A binder for the CBM35 domain of this carbohydrate-binding protein from Actinomycetes faced a problem of mixed chemistry. The site was built from strands and loops that set greasy and aromatic side chains among acidic and basic ones, so a small helical partner had to cover the nonpolar patches without leaving nearby charges unsatisfied. All structures here were computed, and each effect describes how favorably a modelled interface was judged, with nothing measured in the laboratory.

The target sequence was: MHAADPANIRVGARVIECPTCVDGSRVGYIGGPNTLAVRVTGVPQAGERTLTVVYETEQPRTLKLAVDDGPVRELTLAGARSWLIPARTSVRLRLPKGACWIRFFNDTGSAPDINTVTVS

The starting design, a minibinder of 79 residues, was: VKSRRFRQLFQAIRAVLRGLRPSDAQIARLVRRIMRAVEEIRRRRPPPPGGPQGDDPERDEINRAARRAMEEFAREAAA

The two are predicted to dock like this:
Amino acid sequence: MHAADPANIRVGARVIECPTCVDGSRVGYIGGPNTLAVRVTGVPQAGERTLTVVYETEQPRTLKLAVDDGPVRELTLAGARSWLIPARTSVRLRLPKGACWIRFFNDTGSAPDINTVTVS
Amino acid sequence: VKSRRFRQLFQAIRAVLRGLRPSDAQIARLVRRIMRAVEEIRRRRPPPPGGPQGDDPERDEINRAARRAMEEFAREAAA
């Protein structure tokens, strides 16, 4: 799904233009107090699933994430070292049945911009 | 510099412009124009690494320059 989907919640983070994204936008300004929560629904049963994040960053940045109030995962992402070239990363997460929030943040620094988040 | 970065940007732009069916040569010229614009923006002294809020002042300018180039390309293709 698109990170800029209106069902998602941004605290301080902003939808920005992304001319090299098929959807034309992404979520930027993630870091410090600024966060993105992505709504995931329709999980048929609890268990581990693959989360794929399409992101952009020119310098390596840390992305932290958690499912609801669960444990924090930390990723150091260098991508293609370009604000214009999307990159992908995947992580395994335990998701509850039904719906949850996946929170993206970096309380101690700047995170990459996020284009899309996919559960599979 | 038709290296990894050029190819990656080429593929991203081709995906965005798929509906216009641009030739590979047209895409390559657009990529070179965009890369040149980014180099010019970065030639101004980049600001110090920003605060913790995900900011990069030139990122917005880079995105605007790329969007403008792609919009001009699309406009010319429609004419």

In the starting model, the binder's first helix lay against target Ile85 and the loop from Thr20 to Val22. Its second helix offered a salt bridge to target Glu58, and the following loop made backbone hydrogen bonds to target Gly32 and Ser110. The third helix ran across target Glu17, Pro19, Tyr29, Trp83 and Leu84. Each variant was made from, and compared with, the best design so far, called the reference.

The first variant changed binder Val38 to Phe and Asn63 to Gly, and predicted affinity fell sharply. Val38, in the second helix, had only grazed target Leu84, whereas the phenyl ring pressed against both Leu84 and Glu58. In the third helix, Asn63 had hydrogen-bonded to the backbone of target Glu17 and rested on Pro19, and glycine kept only a faint touch on the proline. The binder loop also lost its bonds to target Gly32 and Ser110. Crowding by the ring or removal of the amide could each have been responsible.

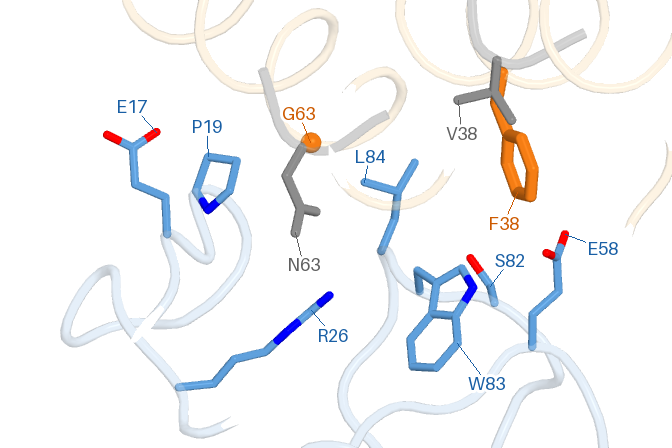
Binder edits Val38 to Phe and Asn63 to Gly near target Glu17, Pro19, Glu58 and Leu84, with old side chains in gray, new ones in orange and target residues in blue. Throughout, dashed lines are the polar contacts of just the one model drawn; only those that persist from model to model count as bonds in the text.

With Pro52 changed to Phe and Arg59 to Ala, the design ranked lower. The new ring in the binder loop spread over target Gly31 to Pro33, Gly109 and Ser110, but the neighboring backbone hydrogen bonds disappeared. Arg59, in the third helix, had lain against target Ile16, Tyr29 and Trp83, hydrogen-bonded to the tyrosine and paired with Asp113. Alanine reached only Trp83. The added aromatic surface apparently did not repay these losses, although the two edits could not be weighed separately.

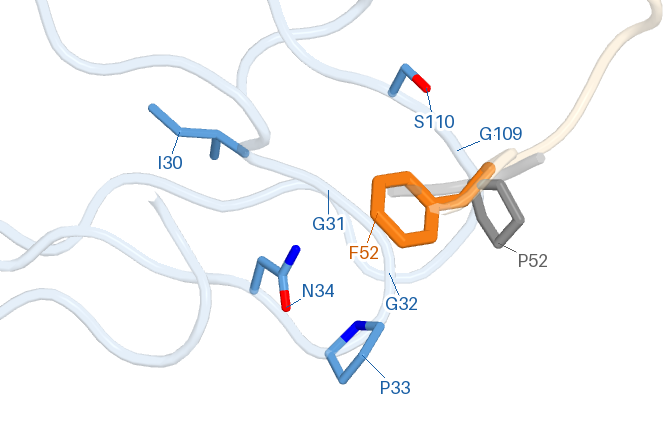
Binder Pro52 to Phe, with target Gly31, Gly32, Pro33, Gly109 and Ser110.

Changing Arg64 to Lys left predicted affinity essentially level. Neither side chain held a lasting contact with the target from this third-helix position, and the positive charge was conserved.

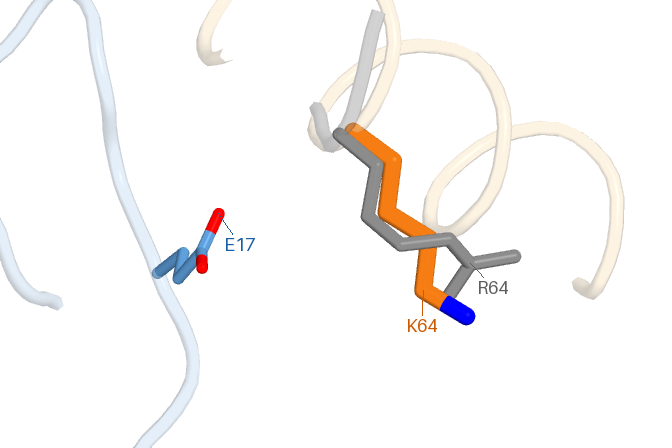
Binder Arg64 to Lys, with target Glu17.

Arg5 to Ser and Leu9 to Arg, both in the first helix, brought a large decrease in predicted affinity. Arg5 had hydrogen-bonded to the backbone of target Arg81 and leaned on Ile85, which serine scarcely reached. The arginine replacing Leu9 still lay on Ile85 and added a hydrogen bond to target Ser82. Together the edits thinned the cover over a hydrophobic side chain and brought a charge beside it, a plausible reason for the loss.

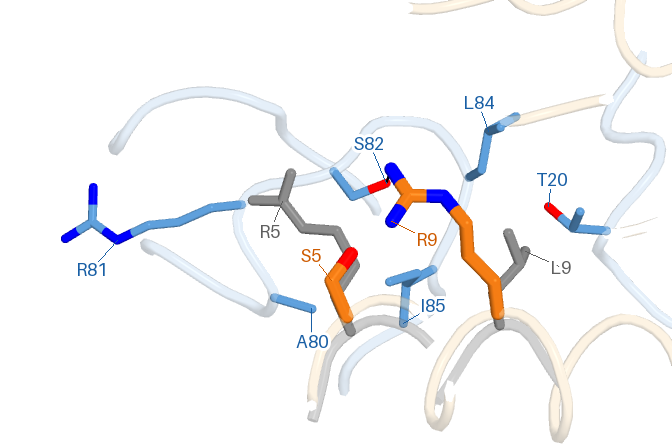
Binder Arg5 to Ser and Leu9 to Arg, with target Arg81, Ser82 and Ile85.

When Ala69 became Leu, the variant ranked about even with the reference. This third-helix position made no persistent target contact with either residue, so the extra hydrocarbon had nothing on the target to cover. Binder Ala12 settled against target Pro86 without evident benefit.

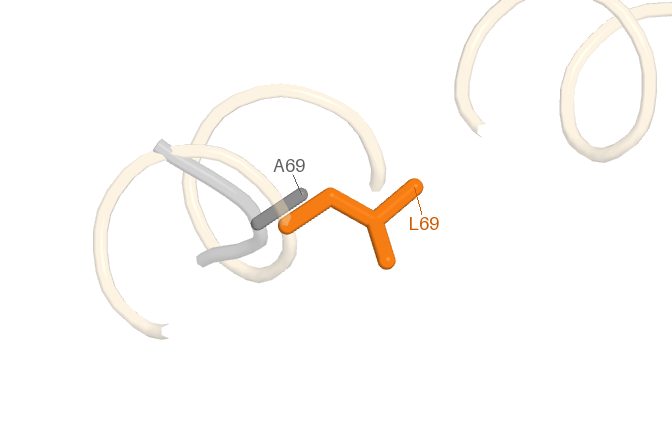
Binder Ala69 to Leu, with no target residue near enough to be drawn.

The pairing of Gln53 to Leu with Ile62 to Lys made little difference to predicted affinity. Loop residue 53 only brushed the target around Tyr29 and Ser110 in either form. In the third helix, Lys62 gave up the isoleucine's contact with target Leu84 and formed a salt bridge to target Glu58, while binder Arg42 lost its own bridge to that residue. One cation had in effect replaced another, which may explain the lack of gain.

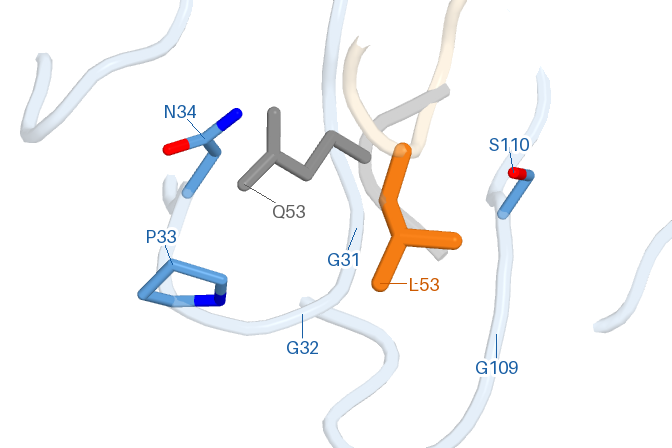
Binder Gln53 to Leu, with target Gly31 to Asn34 and Ser110.

Predicted affinity decreased when Val16 was changed to Ile and Asp55 to Tyr. At binder position 16, in the first helix, isoleucine met the same target residues as valine had: Thr20, Cys21 and Val22. Asp55, near the start of the third helix, had rested on target Tyr29, but the bulkier tyrosine hardly engaged it, and binder Arg59 lost its hydrogen bond to Tyr29. The visible disturbance thus centered on that target residue, although a cost from the isoleucine could not be excluded.

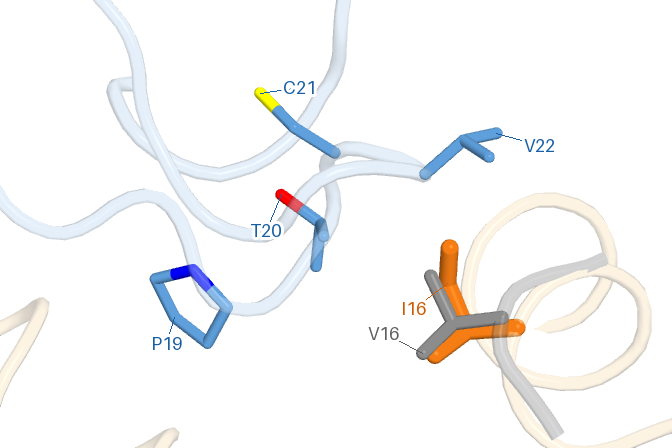
Binder Val16 to Ile, with target Pro19, Thr20, Cys21 and Val22.

Val38 to Phe, made alone, ranked far lower than the reference. The ring again pushed against target Glu58, and binder Ala66 lost its contact with target Leu84. A large nonpolar group probably fitted poorly here, crowding the interface and shielding a carboxylate from water. Since this edit sufficed for a large drop, the earlier variant containing it said little about Asn63 to Gly.

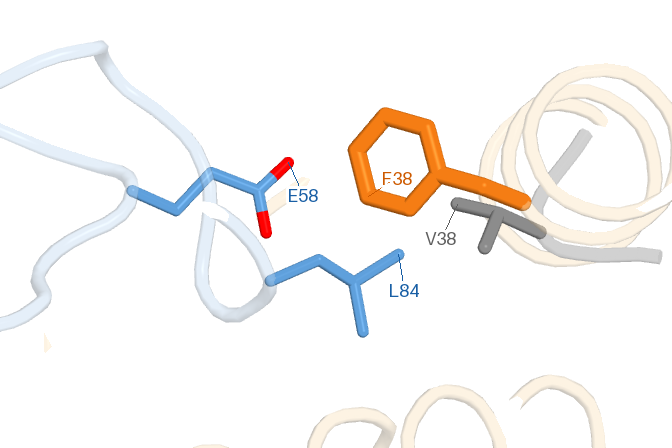
Binder Val38 to Phe, with target Glu58 and Leu84.

Arg29 to Glu together with Pro52 to Asp held predicted affinity roughly steady. Binder position 29, in the second helix, had no regular contact with the target under either charge. Asp52 lost the backbone bond to target Gly32 and instead lay loosely near target Pro60, Arg61 and Ser110. Binder Asp55 left target Tyr29 and formed a salt bridge to Arg61. The loop region seemed able to trade one set of contacts for another at little net cost.

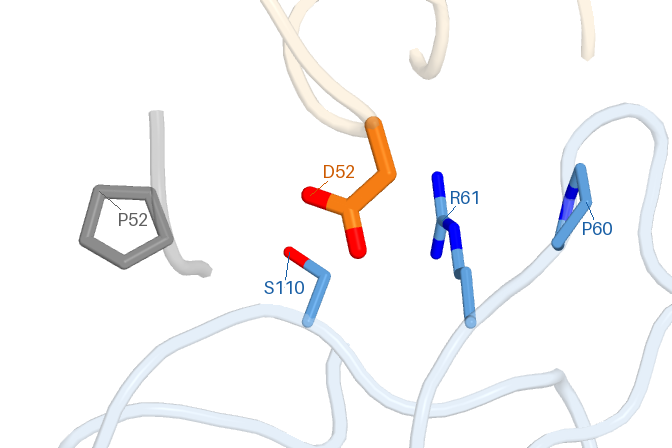
Binder Pro52 to Asp, with the old binder laid onto the new pose beside target Pro60, Arg61 and Ser110.

Shortening Ile62 to Val did not appreciably move the ranking. Both branched side chains rested on target Leu84, which suggested that the extra carbon of isoleucine was dispensable.

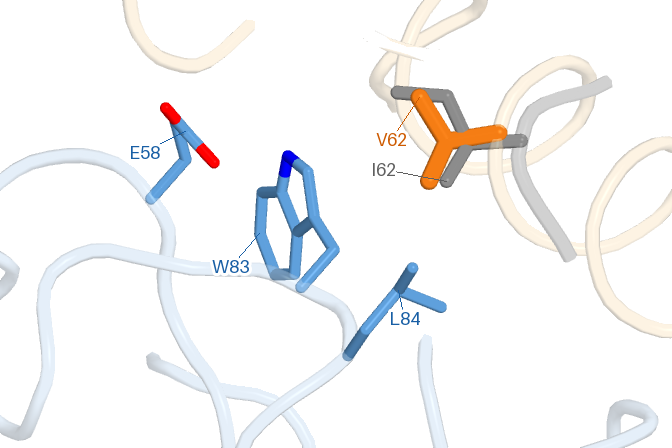
Binder Ile62 to Val, with target Glu58, Trp83 and Leu84.

Arg59 to Leu was combined with Asn63 to Phe, and predicted affinity fell. Leucine retained the contact with target Trp83 but not those with Ile16, Tyr29 or Asp113. Phe63 lay across target Glu17, Pro19, Arg26 and Leu84, yet had no side-chain donor for the Glu17 backbone. Binder Asp60 also lost its hydrogen bond to target Tyr29. Nonpolar bulk appeared to be a poor substitute for polar pairing along this stretch of the third helix.

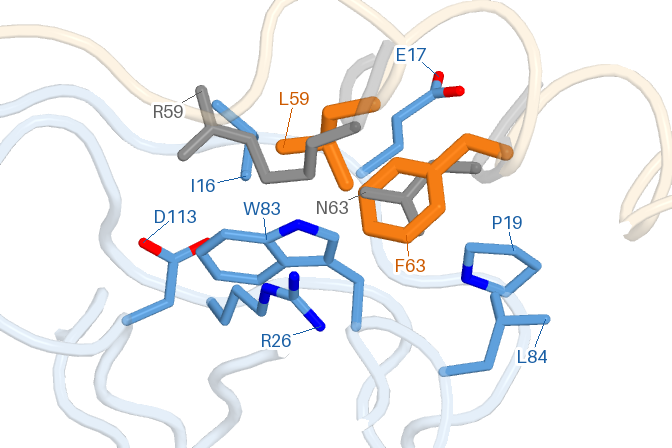
Binder Arg59 to Leu and Asn63 to Phe, with target Ile16, Glu17, Pro19, Trp83 and Asp113.

Lengthening Asp56 to Glu increased predicted affinity. The aspartate, early in the third helix, had touched and hydrogen-bonded to target Trp83. Glutamate instead lay along target Tyr29 and formed a salt bridge with Arg61, which binder Asp55 now also engaged. The extra methylene probably gave the carboxylate the reach it needed, outweighing its closeness to the like-charged target Asp113 and the loss of backbone bonds to Gly32 and Ser110. This variant became the reference.

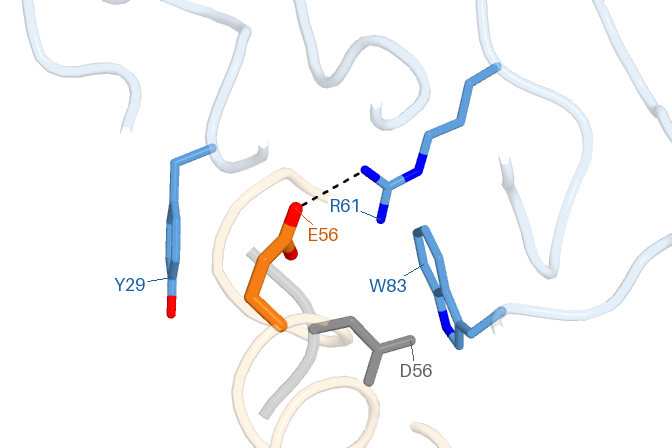
Binder Asp56 to Glu, with target Tyr29, Arg61 and Trp83.

Changing Leu9 to Phe and Glu56 to Arg sent predicted affinity steeply down. Phe9 widened the leucine's contact with target Ile85 to include Thr20 and Leu84. Arg56, however, found no stable partner, giving up both Tyr29 and the salt bridge to target Arg61. Reversing the charge beside an arginine was a likely cause, though the larger ring at position 9 may also have contributed.

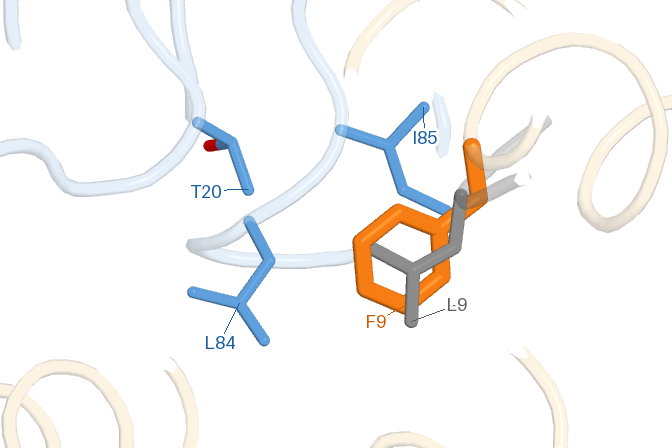
Binder Leu9 to Phe, with target Thr20, Leu84 and Ile85.

The variant with Arg59 changed to Lys ranked lower. Lysine preserved the contacts with target Ile16 and Trp83 and the salt bridge to Asp113, so the direct contacts did not explain the result. Binder Gly51 did lose its backbone bond to target Ser110. The flat guanidinium of arginine may have suited the space beside the tryptophan better than a compact ammonium group.

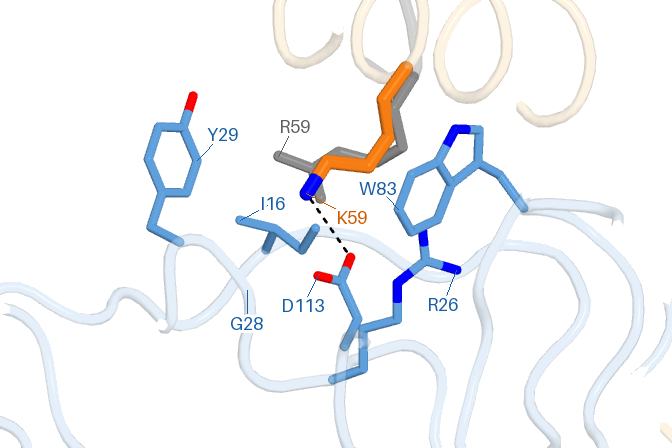
Binder Arg59 to Lys, with target Ile16, Arg26, Trp83 and Asp113.

Arg59 to Val likewise decreased predicted affinity. The short side chain touched only target Trp83, leaving Ile16 and Asp113 out of reach, and binder Asp60 lost its bond to target Tyr29. Removing a positive charge from near target Arg26 was not enough to compensate. Taken with the lysine result, this suggested that the position depended on the length and shape of arginine, and that charge alone was insufficient.

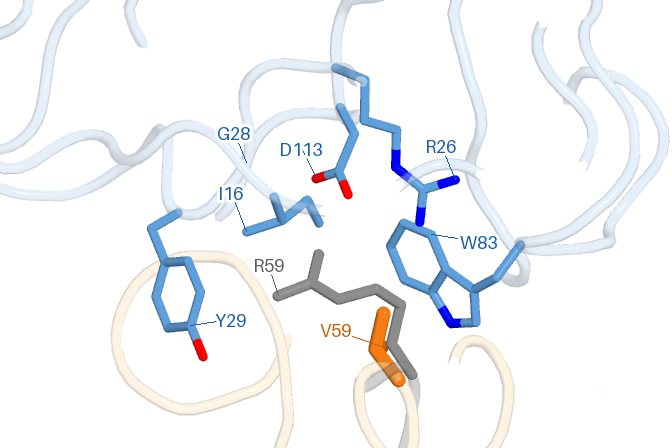
Binder Arg59 to Val, with target Ile16, Tyr29, Trp83 and Asp113.

Gln8 to Leu and Arg42 to Lys were introduced together, and predicted affinity rose. Leu8, in the first helix, sat on target Ile85 as glutamine had, and Lys42 maintained the second helix's salt bridge to target Glu58. With the partners unchanged, the contacts offered no clear explanation. Leucine may have been a better hydrophobic match for Ile85, but neither edit was tested alone. Both were carried into the new reference.

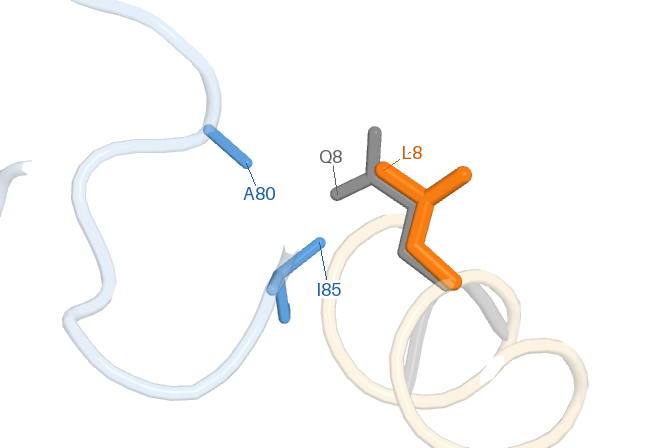
Binder Gln8 to Leu, with target Ala80 and Ile85.

Replacing Ala15 with Arg left the ranking about where it stood. Both residues merely skimmed target Val22 from the first helix. Binder Gln53 gained hydrogen bonds to target Tyr29 and Ser110, without a discernible advantage.

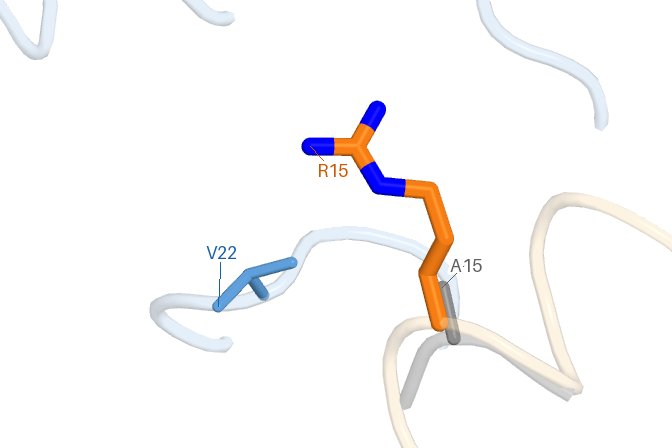
Binder Ala15 to Arg, with target Val22.

Ala15 to Tyr, accompanied by Lys42 to Val, lowered predicted affinity. The tyrosine settled onto target Val22, but neighboring binder Val16 lost its contact there. Val42 was too short and lacked the charge to pair with target Glu58. The variant thus exchanged one nonpolar contact for another while forfeiting a salt bridge, and either change could have mattered.

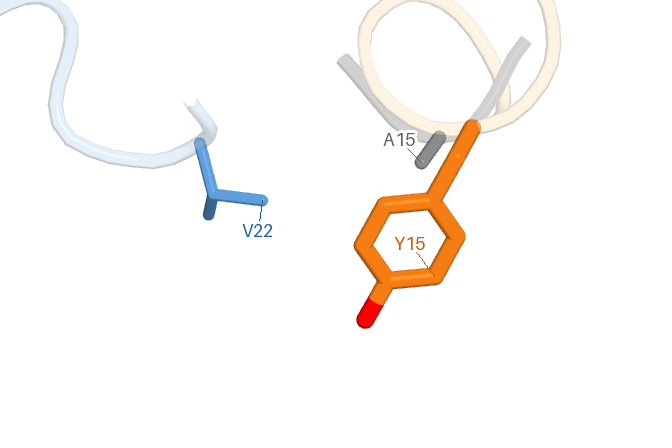
Binder Ala15 to Tyr, with target Val22.

The best design overall carried Gln8 to Leu, Arg42 to Lys and Asp56 to Glu. It ranked higher than the starting design, and its interface was predicted with confidence.

Its sequence was: VKSRRFRLLFQAIRAVLRGLRPSDAQIARLVRRIMRAVEEIKRRRPPPPGGPQGDEPERDEINRAARRAMEEFAREAAA

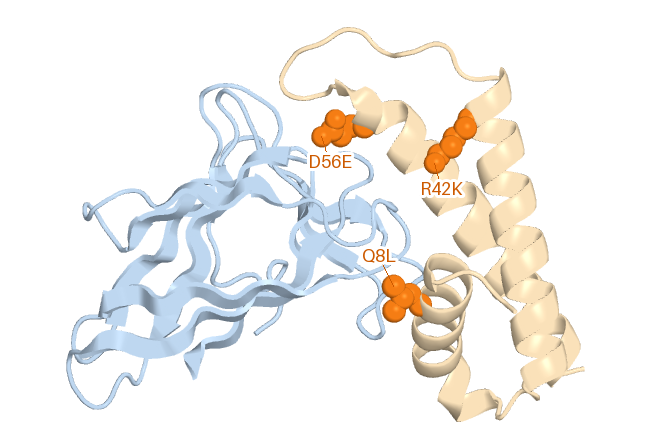
The whole final complex, with the target in pale blue, the binder in pale orange and the side chains that differ from the start as orange spheres.

The predictions favored a binder that matched each patch of this site in both chemistry and reach. The clearest preferences lay in the third helix: arginine at position 59, against target Ile16 and Trp83 and paired with Asp113, and glutamate at 56, lying on target Tyr29 and paired with Arg61. Farther along, the best model used binder Asn63 and Arg67 to meet target Glu17 and Pro19, and an aliphatic residue at 62 to cover Leu84, where valine served as well as isoleucine. Evidence from paired edits pointed to Arg5 and leucines at 8 and 9 around target Ile85, and to a cation at 42 facing target Glu58.

The predictions disfavored phenylalanine at binder position 38 and every replacement tried for Arg59. Less certainly, they argued against a positive charge at 56, or stripping the charge from 42. Edits at peripheral positions such as 29, 64 and 69 brought no evident gain, and every variant that introduced an aromatic ring ranked lower, even when the ring touched more of the target.